# Fitting a nanobody to an Ogr/Delta-like zinc finger

How does a binder grip a surface where charged and greasy groups lie side by side? On this Ogr/Delta-like zinc finger from Betaproteobacteria, short strands and loops present arginines and a glutamate alongside a leucine and a tryptophan. A partner has to cover the nonpolar patches while satisfying the polar groups among them.

Target sequence: MSMNCPHCGQISTTRTSKPVSLISKETWYQCRNLECGHTFVAVTEVVRTLSPSARPNPLVRLPISRPATRR

Starting nanobody (VHH): QVQLQESGGGLVQAGGSLRLSCAASGTIDDESPMGWYRQAPGKERELVASIVDEDDTKYADSVKGRFTISRDNAKNTVYLQMNSLKPEDTAVYYCAVAVFDYDDDYRSKKYWGQGTQVTVSS

Modelled complex:
Amino acid sequence: MSMNCPHCGQISTTRTSKPVSLISKETWYQCRNLECGHTFVAVTEVVRTLSPSARPNPLVRLPISRPATRR
Amino acid sequence: QVQLQESGGGLVQAGGSLRLSCAASGTIDDESPMGWYRQAPGKERELVASIVDEDDTKYADSVKGRFTISRDNAKNTVYLQMNSLKPEDTAVYYCAVAVFDYDDDYRSKKYWGQGTQVTVSS
């Protein structure tokens, strides 16, 4: 699924991405509407853990949506 | 650099058909939006049809059901099949492409062909 262009509402093509941090990246988009011509950048960020990693990286600090139910 | 060359224009009687072709030279990928515009004398240039892929095409209301846009990515060519032509379709038809420029601030650059004349007589 690609992001919709905020100007014309049409779907956009994912063109390239660059990591910004361990938990975020910037993604460049091109609007698929020839008449619009919009290109834009969106940030994608990891916001929370759903299932904890079995091999955690100690530099990653994310909130957990649900407590572990085991134990 | 992208260069676009239109062909297939000409004189045709009303009710007839023409097929326009636009061959691209240079780097265009399968995700670049392409299309056809037209401009009649004294009027502004208007979008006729656009395509990204077979599931993403758009048409001006005035040509829906009569014109079909298609694309051959192996040949870097876009086509406009024009059926049931009317005198109102008389215009210079221009091919256009919007190219994402990875080397120039990720901006979209729009390239135009030089145009091909379509004349529909009564």

Residues are numbered sequentially along each chain, not by an antibody scheme. All structures and outcomes here are computed, with effects taken from a prediction model's interface score and never tested by experiment.

In the starting model, the nanobody's CDR1, CDR2 and nearby framework gather around the target loop carrying Arg32, Leu34 and Glu35. CDR3 lies across the target strands bearing Arg15, Trp28, Gln30 and Thr39. Each step changes one nanobody residue and is compared with the working design, the best one so far.

## 1. Pro33Arg

Predicted affinity decreases sharply with Pro33Arg. In CDR1, the proline rests against the target's Arg32 and Leu34, whereas the arginine variant yields no reliable binding arrangement. A long cation may be unwelcome beside Arg32, and the loop may miss proline's rigidity, but there are no dependable new contacts to check. Pro33 stays.

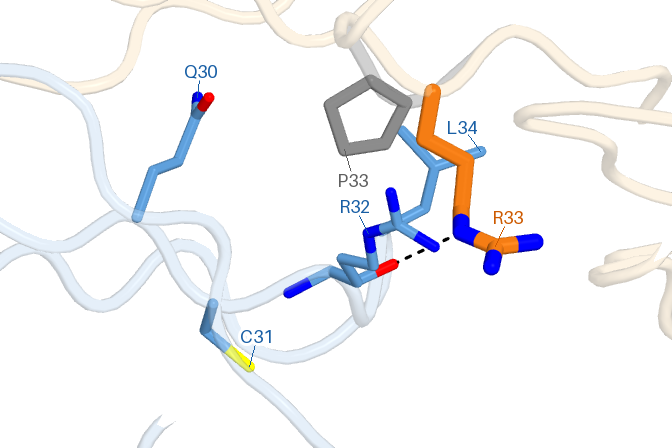
Pro33Arg near the target's Gln30, Cys31, Arg32 and Leu34, with the old side chain in gray, the new one in orange and target residues in blue. Dashes in these pictures mark polar contacts in a single prediction; a bond that most other predictions lack is treated as absent in the text.

## 2. Asp56Met

Asp56Met, in CDR2, is predicted to impair binding. The aspartate forms a salt bridge with the target's Arg32, and methionine can only lie against that side chain. The nanobody's Lys58 gains a salt bridge to target Glu35, while its Tyr37 and Lys110 lose contact with Glu35 and Leu34, respectively. Charge pairing seems to suit Arg32 better than nonpolar contact, and the aspartate is retained.

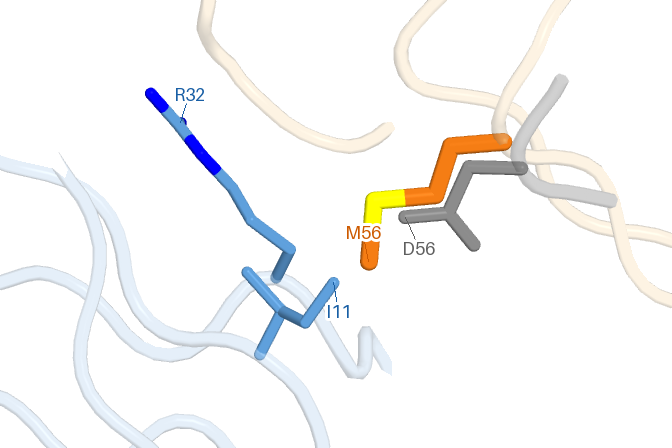
Asp56Met with the target's Ile11 and Arg32.

## 3. Ala98Asn

Ala98Asn is superior by the score. This CDR3 alanine contributes a backbone hydrogen bond to the target's Gln30. Asparagine preserves it, reaches the target's Leu34 and hydrogen-bonds to that residue's backbone, although the nanobody's Lys110 loses its own Leu34 contact. The longer side chain probably helps by bridging from the strand to the neighboring loop. Asn98 joins the working design.

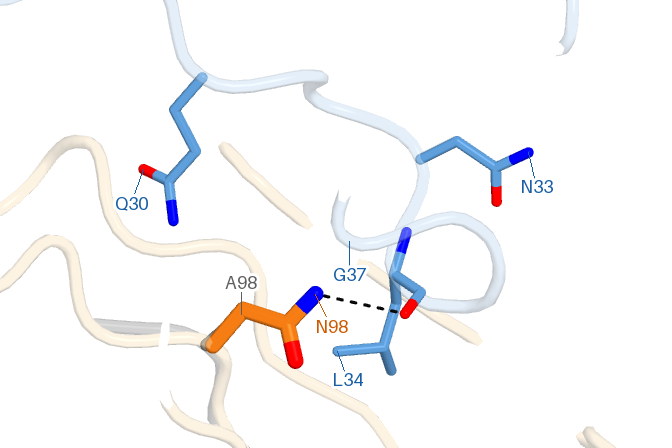
Ala98Asn among the target's Gln30, Asn33, Leu34 and Gly37.

## 4. Phe100His

With Phe100His, predicted affinity decreases. The CDR3 phenylalanine spans the target's Arg15, Trp28, Gln30 and Thr39, but histidine engages only Arg15, adding a hydrogen bond there. The nanobody's Asp105 gains a hydrogen bond to target Trp28, while its Tyr102 and Tyr106 lose theirs to Arg15 and Thr39, and Tyr37 leaves Glu35. The smaller, more polar ring appears to cover this patch poorly, so Phe100 remains.

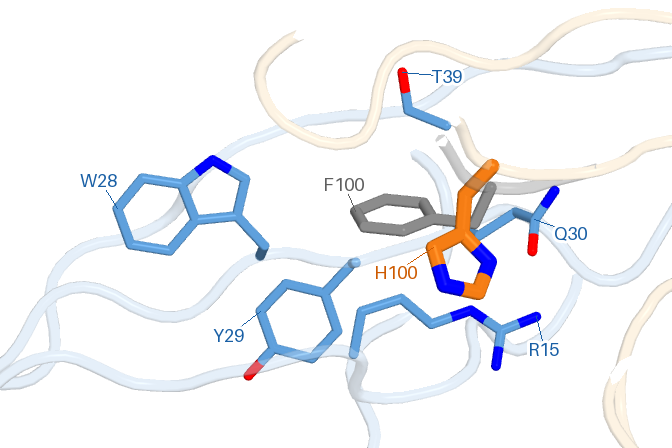
Phe100His beside the target's Arg15, Trp28, Tyr29, Gln30 and Thr39.

## 5. Phe100Tyr

Phe100Tyr leaves predicted affinity about the same. Tyrosine maintains the contacts with the target's Arg15, Gln30 and Thr39 but not with Trp28, and the nanobody's Tyr106 loses its backbone hydrogen bond to Thr39. A six-membered aromatic ring evidently serves with or without a hydroxyl. With nothing gained, the working design keeps phenylalanine.

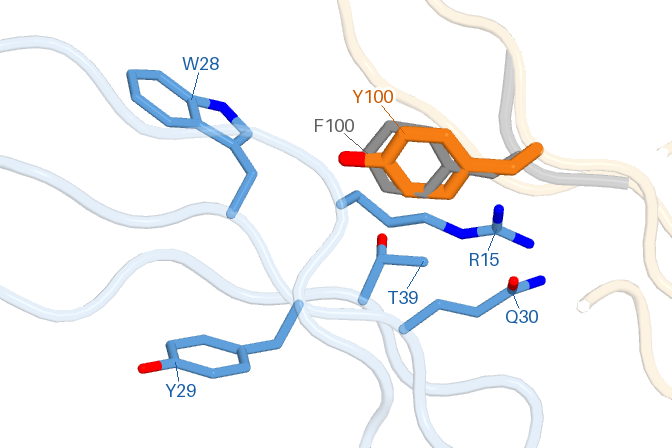
Phe100Tyr with the target's Arg15, Trp28, Tyr29, Gln30 and Thr39.

## 6. Asn98Met

By the score, Asn98Met is roughly level with the working design. Methionine replaces asparagine's hydrogen bonds with packing against the target's Gln30, Leu34 and Gly37. The nanobody's Val99 takes over the backbone bond to Gln30 and its Ser108 bonds to the Gly37 backbone, while Tyr37 and Tyr106 lose contact with target Glu35 and Thr16. Polar and nonpolar side chains both seem workable here if they reach Leu34. Asn98 stays.

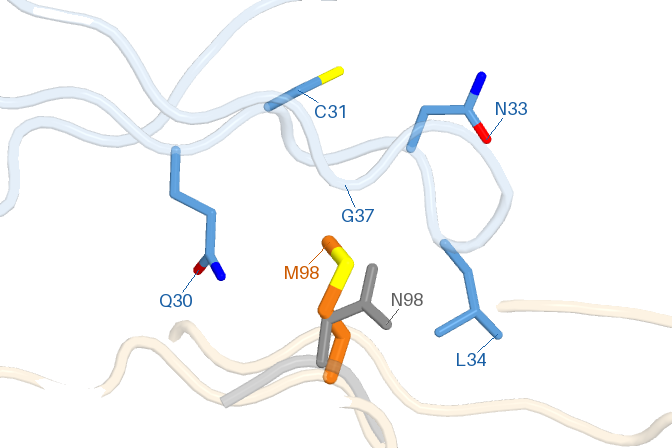
Asn98Met among the target's Gln30, Cys31, Asn33, Leu34 and Gly37.

## 7. Ser108Lys

Ser108Lys is predicted to have little effect on binding. This CDR3 serine only skims the target's Gln30, Gly37 and Thr39. Lysine settles against Gly37 without finding a partner for its charge, and the nanobody's Tyr106 loses its backbone hydrogen bond to Thr39. The position seems to have room for a long side chain but no need of one, and serine is kept.

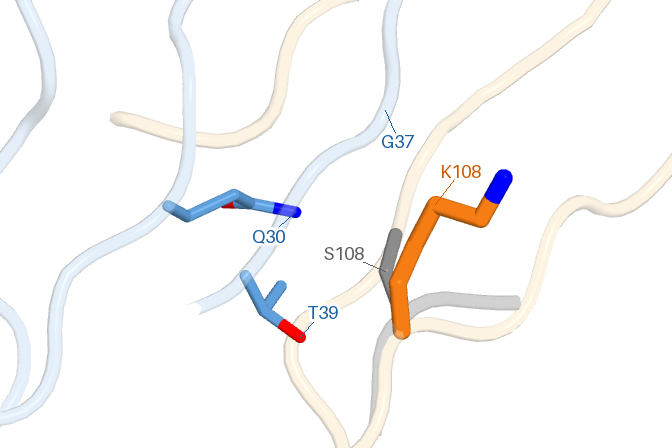
Ser108Lys near the target's Gln30, Gly37 and Thr39.

## 8. Val99Ile

Predicted affinity is essentially unchanged by Val99Ile. Both versions of this CDR3 residue merely graze the target's Gln30, so the extra carbon finds little to cover. A new hydrogen bond from the nanobody's Glu31 to target Thr13 brings no clear advantage, and the change is not adopted.

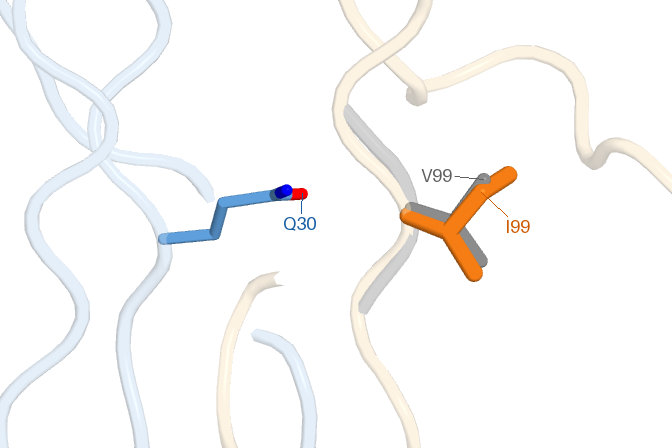
Val99Ile next to the target's Gln30.

## 9. Phe100Asn

Phe100Asn is inferior by the score. Asparagine hydrogen-bonds to the target's Arg15 and touches Arg15 and Gln30, but gives up phenylalanine's contacts with Trp28 and Thr39. Elsewhere the nanobody shifts as it does with histidine, gaining the Asp105 hydrogen bond and losing the same tyrosine interactions. Again, a bond to Arg15 seems a poor trade for a broad ring, and Phe100 is retained.

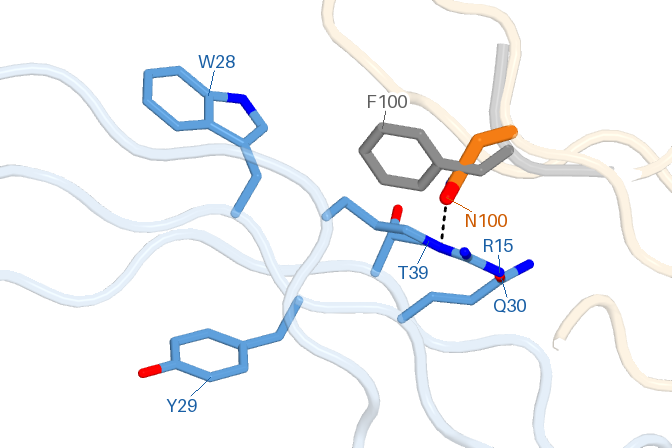
Phe100Asn beside the target's Arg15, Trp28, Tyr29, Gln30 and Thr39.

## 10. Pro33Glu

Pro33Glu is predicted to impair binding severely. Proline's fit against the target's Arg32 and Leu34 gives way to a complex that cannot be modelled with confidence. Glutamate could in principle pair with Arg32, yet both signs of charge now fare badly here. Charge repulsion alone is therefore an unlikely explanation; proline's compact nonpolar ring or its restraint of the backbone more plausibly matters. Pro33 stays.

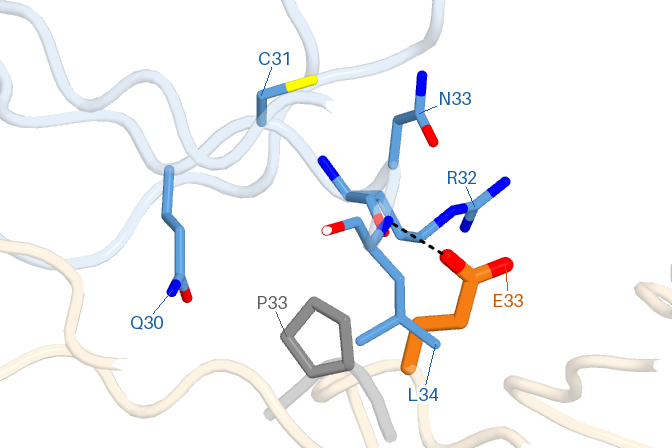
Pro33Glu near the target's Gln30, Cys31, Arg32, Asn33 and Leu34.

## 11. Ser50Val

Predicted affinity decreases with Ser50Val in CDR2. Serine and valine both touch the target's Leu34, and the nanobody's Glu31 switches its salt bridge from target Arg32 to Arg15. Valine might look the natural partner for a leucine, and these contacts do not explain the decline. Its branched shape may fit the space less well. The serine remains.

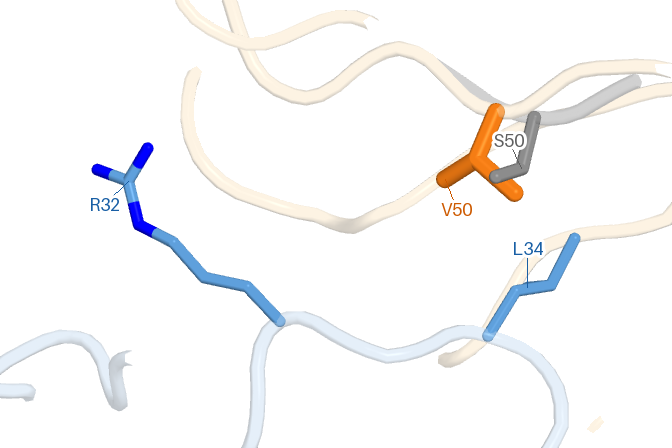
Ser50Val with the target's Arg32 and Leu34.

## 12. Ser108Val

Ser108Val comes out about even by the score. Valine turns serine's glancing approach into closer contact with the target's Gln30 and Thr39, and the rest of the interface holds. As with lysine, added contact from this position seems to count for little, so Ser108 is kept.

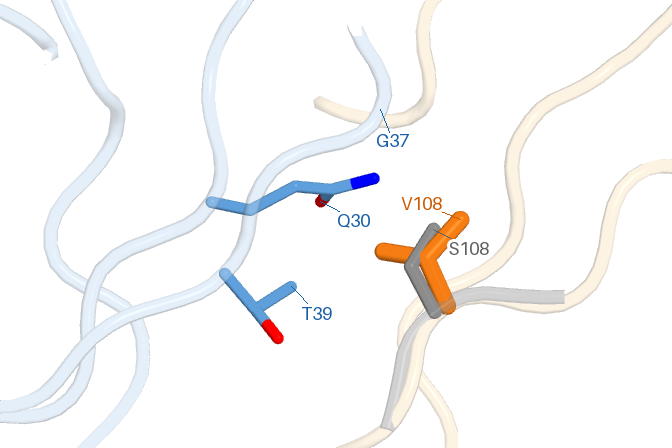
Ser108Val near the target's Gln30, Gly37 and Thr39.

## 13. Asn98Ser

Asn98Ser is predicted to impair binding. Serine preserves the backbone hydrogen bond to the target's Gln30 but loses both the packing and the hydrogen bond at Leu34. A new bond from the nanobody's Ser108 to the target's Gly37 backbone does not compensate. Alanine and serine both fall short of Leu34 while asparagine and methionine reach it, suggesting that length matters more than polarity. Asn98 remains.

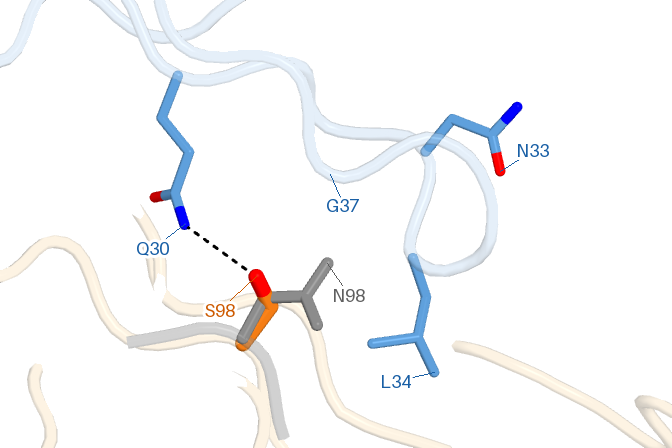
Asn98Ser among the target's Gln30, Asn33, Leu34 and Gly37.

## 14. Glu31Ser

Glu31Ser makes no appreciable difference to predicted affinity. The CDR1 glutamate lies against the target's Thr13 and forms a salt bridge with Arg32, whereas serine only brushes Thr13, Arg15 and Gln30. This bridge appears dispensable, perhaps because the nanobody's Asp53 and Asp56 already pair with Arg32. The working design keeps Glu31.

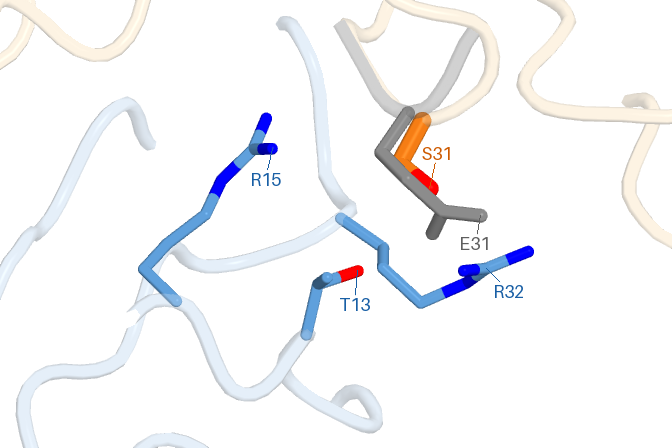
Glu31Ser with the target's Thr13, Arg15 and Arg32.

## 15. Tyr106Gly

Predicted affinity increases with Tyr106Gly. The CDR3 tyrosine leans on the target's Thr16 and Trp28; glycine gives up those contacts but retains the backbone hydrogen bond to Thr39. The nanobody's Asp105 now hydrogen-bonds to Trp28, including through its backbone, and Ser108 bonds to the backbone of target Gly37. Removing the ring and freeing the backbone may let the loop settle more closely along the target's strands. Gly106 is carried forward.

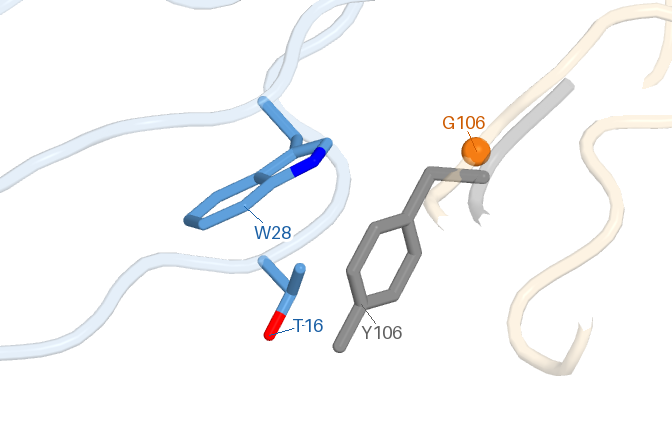
Tyr106Gly beside the target's Thr16 and Trp28.

## 16. Phe100Leu

Phe100Leu is inferior by the score to the working design, which now contains Gly106. Leucine still touches the target's Arg15, Gln30 and Thr39, but loses Trp28. The nanobody's Asp105 also loses a hydrogen bond to Trp28, and its Glu31 trades contact with target Thr13 for a salt bridge to Arg15. Tyrosine touches the same target residues as leucine without a penalty, albeit in the earlier design, so a broad, flat ring probably matters beyond hydrophobicity alone. Phe100 stays.

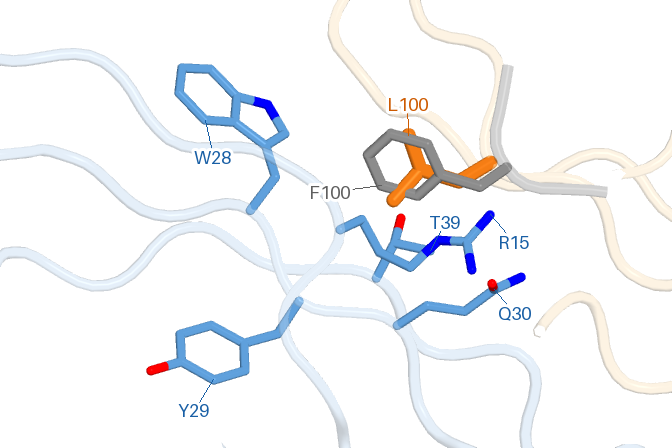
Phe100Leu beside the target's Arg15, Trp28, Tyr29, Gln30 and Thr39.

## The final design

The best design overall carries Ala98Asn/Tyr106Gly. It is far superior to the starting nanobody by the score, though its interface is predicted with only moderate confidence.

Final sequence: QVQLQESGGGLVQAGGSLRLSCAASGTIDDESPMGWYRQAPGKERELVASIVDEDDTKYADSVKGRFTISRDNAKNTVYLQMNSLKPEDTAVYYCAVNVFDYDDDGRSKKYWGQGTQVTVSS

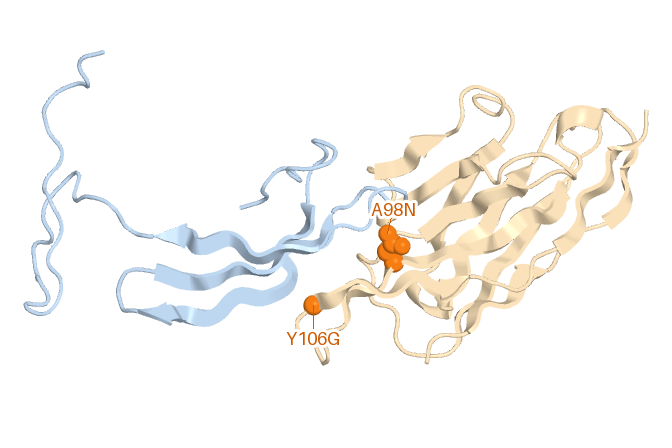
The whole final complex, with the target in pale blue, the nanobody in pale orange and the side chains that differ from the start as orange spheres.

## What this target wants from a binder

Around the target's Arg32 and Leu34, the predictions favor proline at nanobody position 33, a small serine at 50 and an acidic side chain at 56, supported in the model by Asp53. Position 98 does best with enough length to reach Leu34, as asparagine or methionine provides.

Across the target's strands, they favor phenylalanine or tyrosine at nanobody position 100, covering Arg15, Gln30 and Thr39. Glycine is preferred to tyrosine at 106, where the surrounding loop can then hydrogen-bond to the target's Trp28, Gly37 and Thr39. Nanobody positions 31, 99 and 108 tolerate the alternatives tried, without gaining from them.

Above all, the predictions argue against replacing Pro33 with a long, charged residue. They also disfavor swapping the acid at 56 for methionine, placing valine at 50, shortening the side chain at 98, and trading the ring at 100 for a smaller polar or aliphatic group.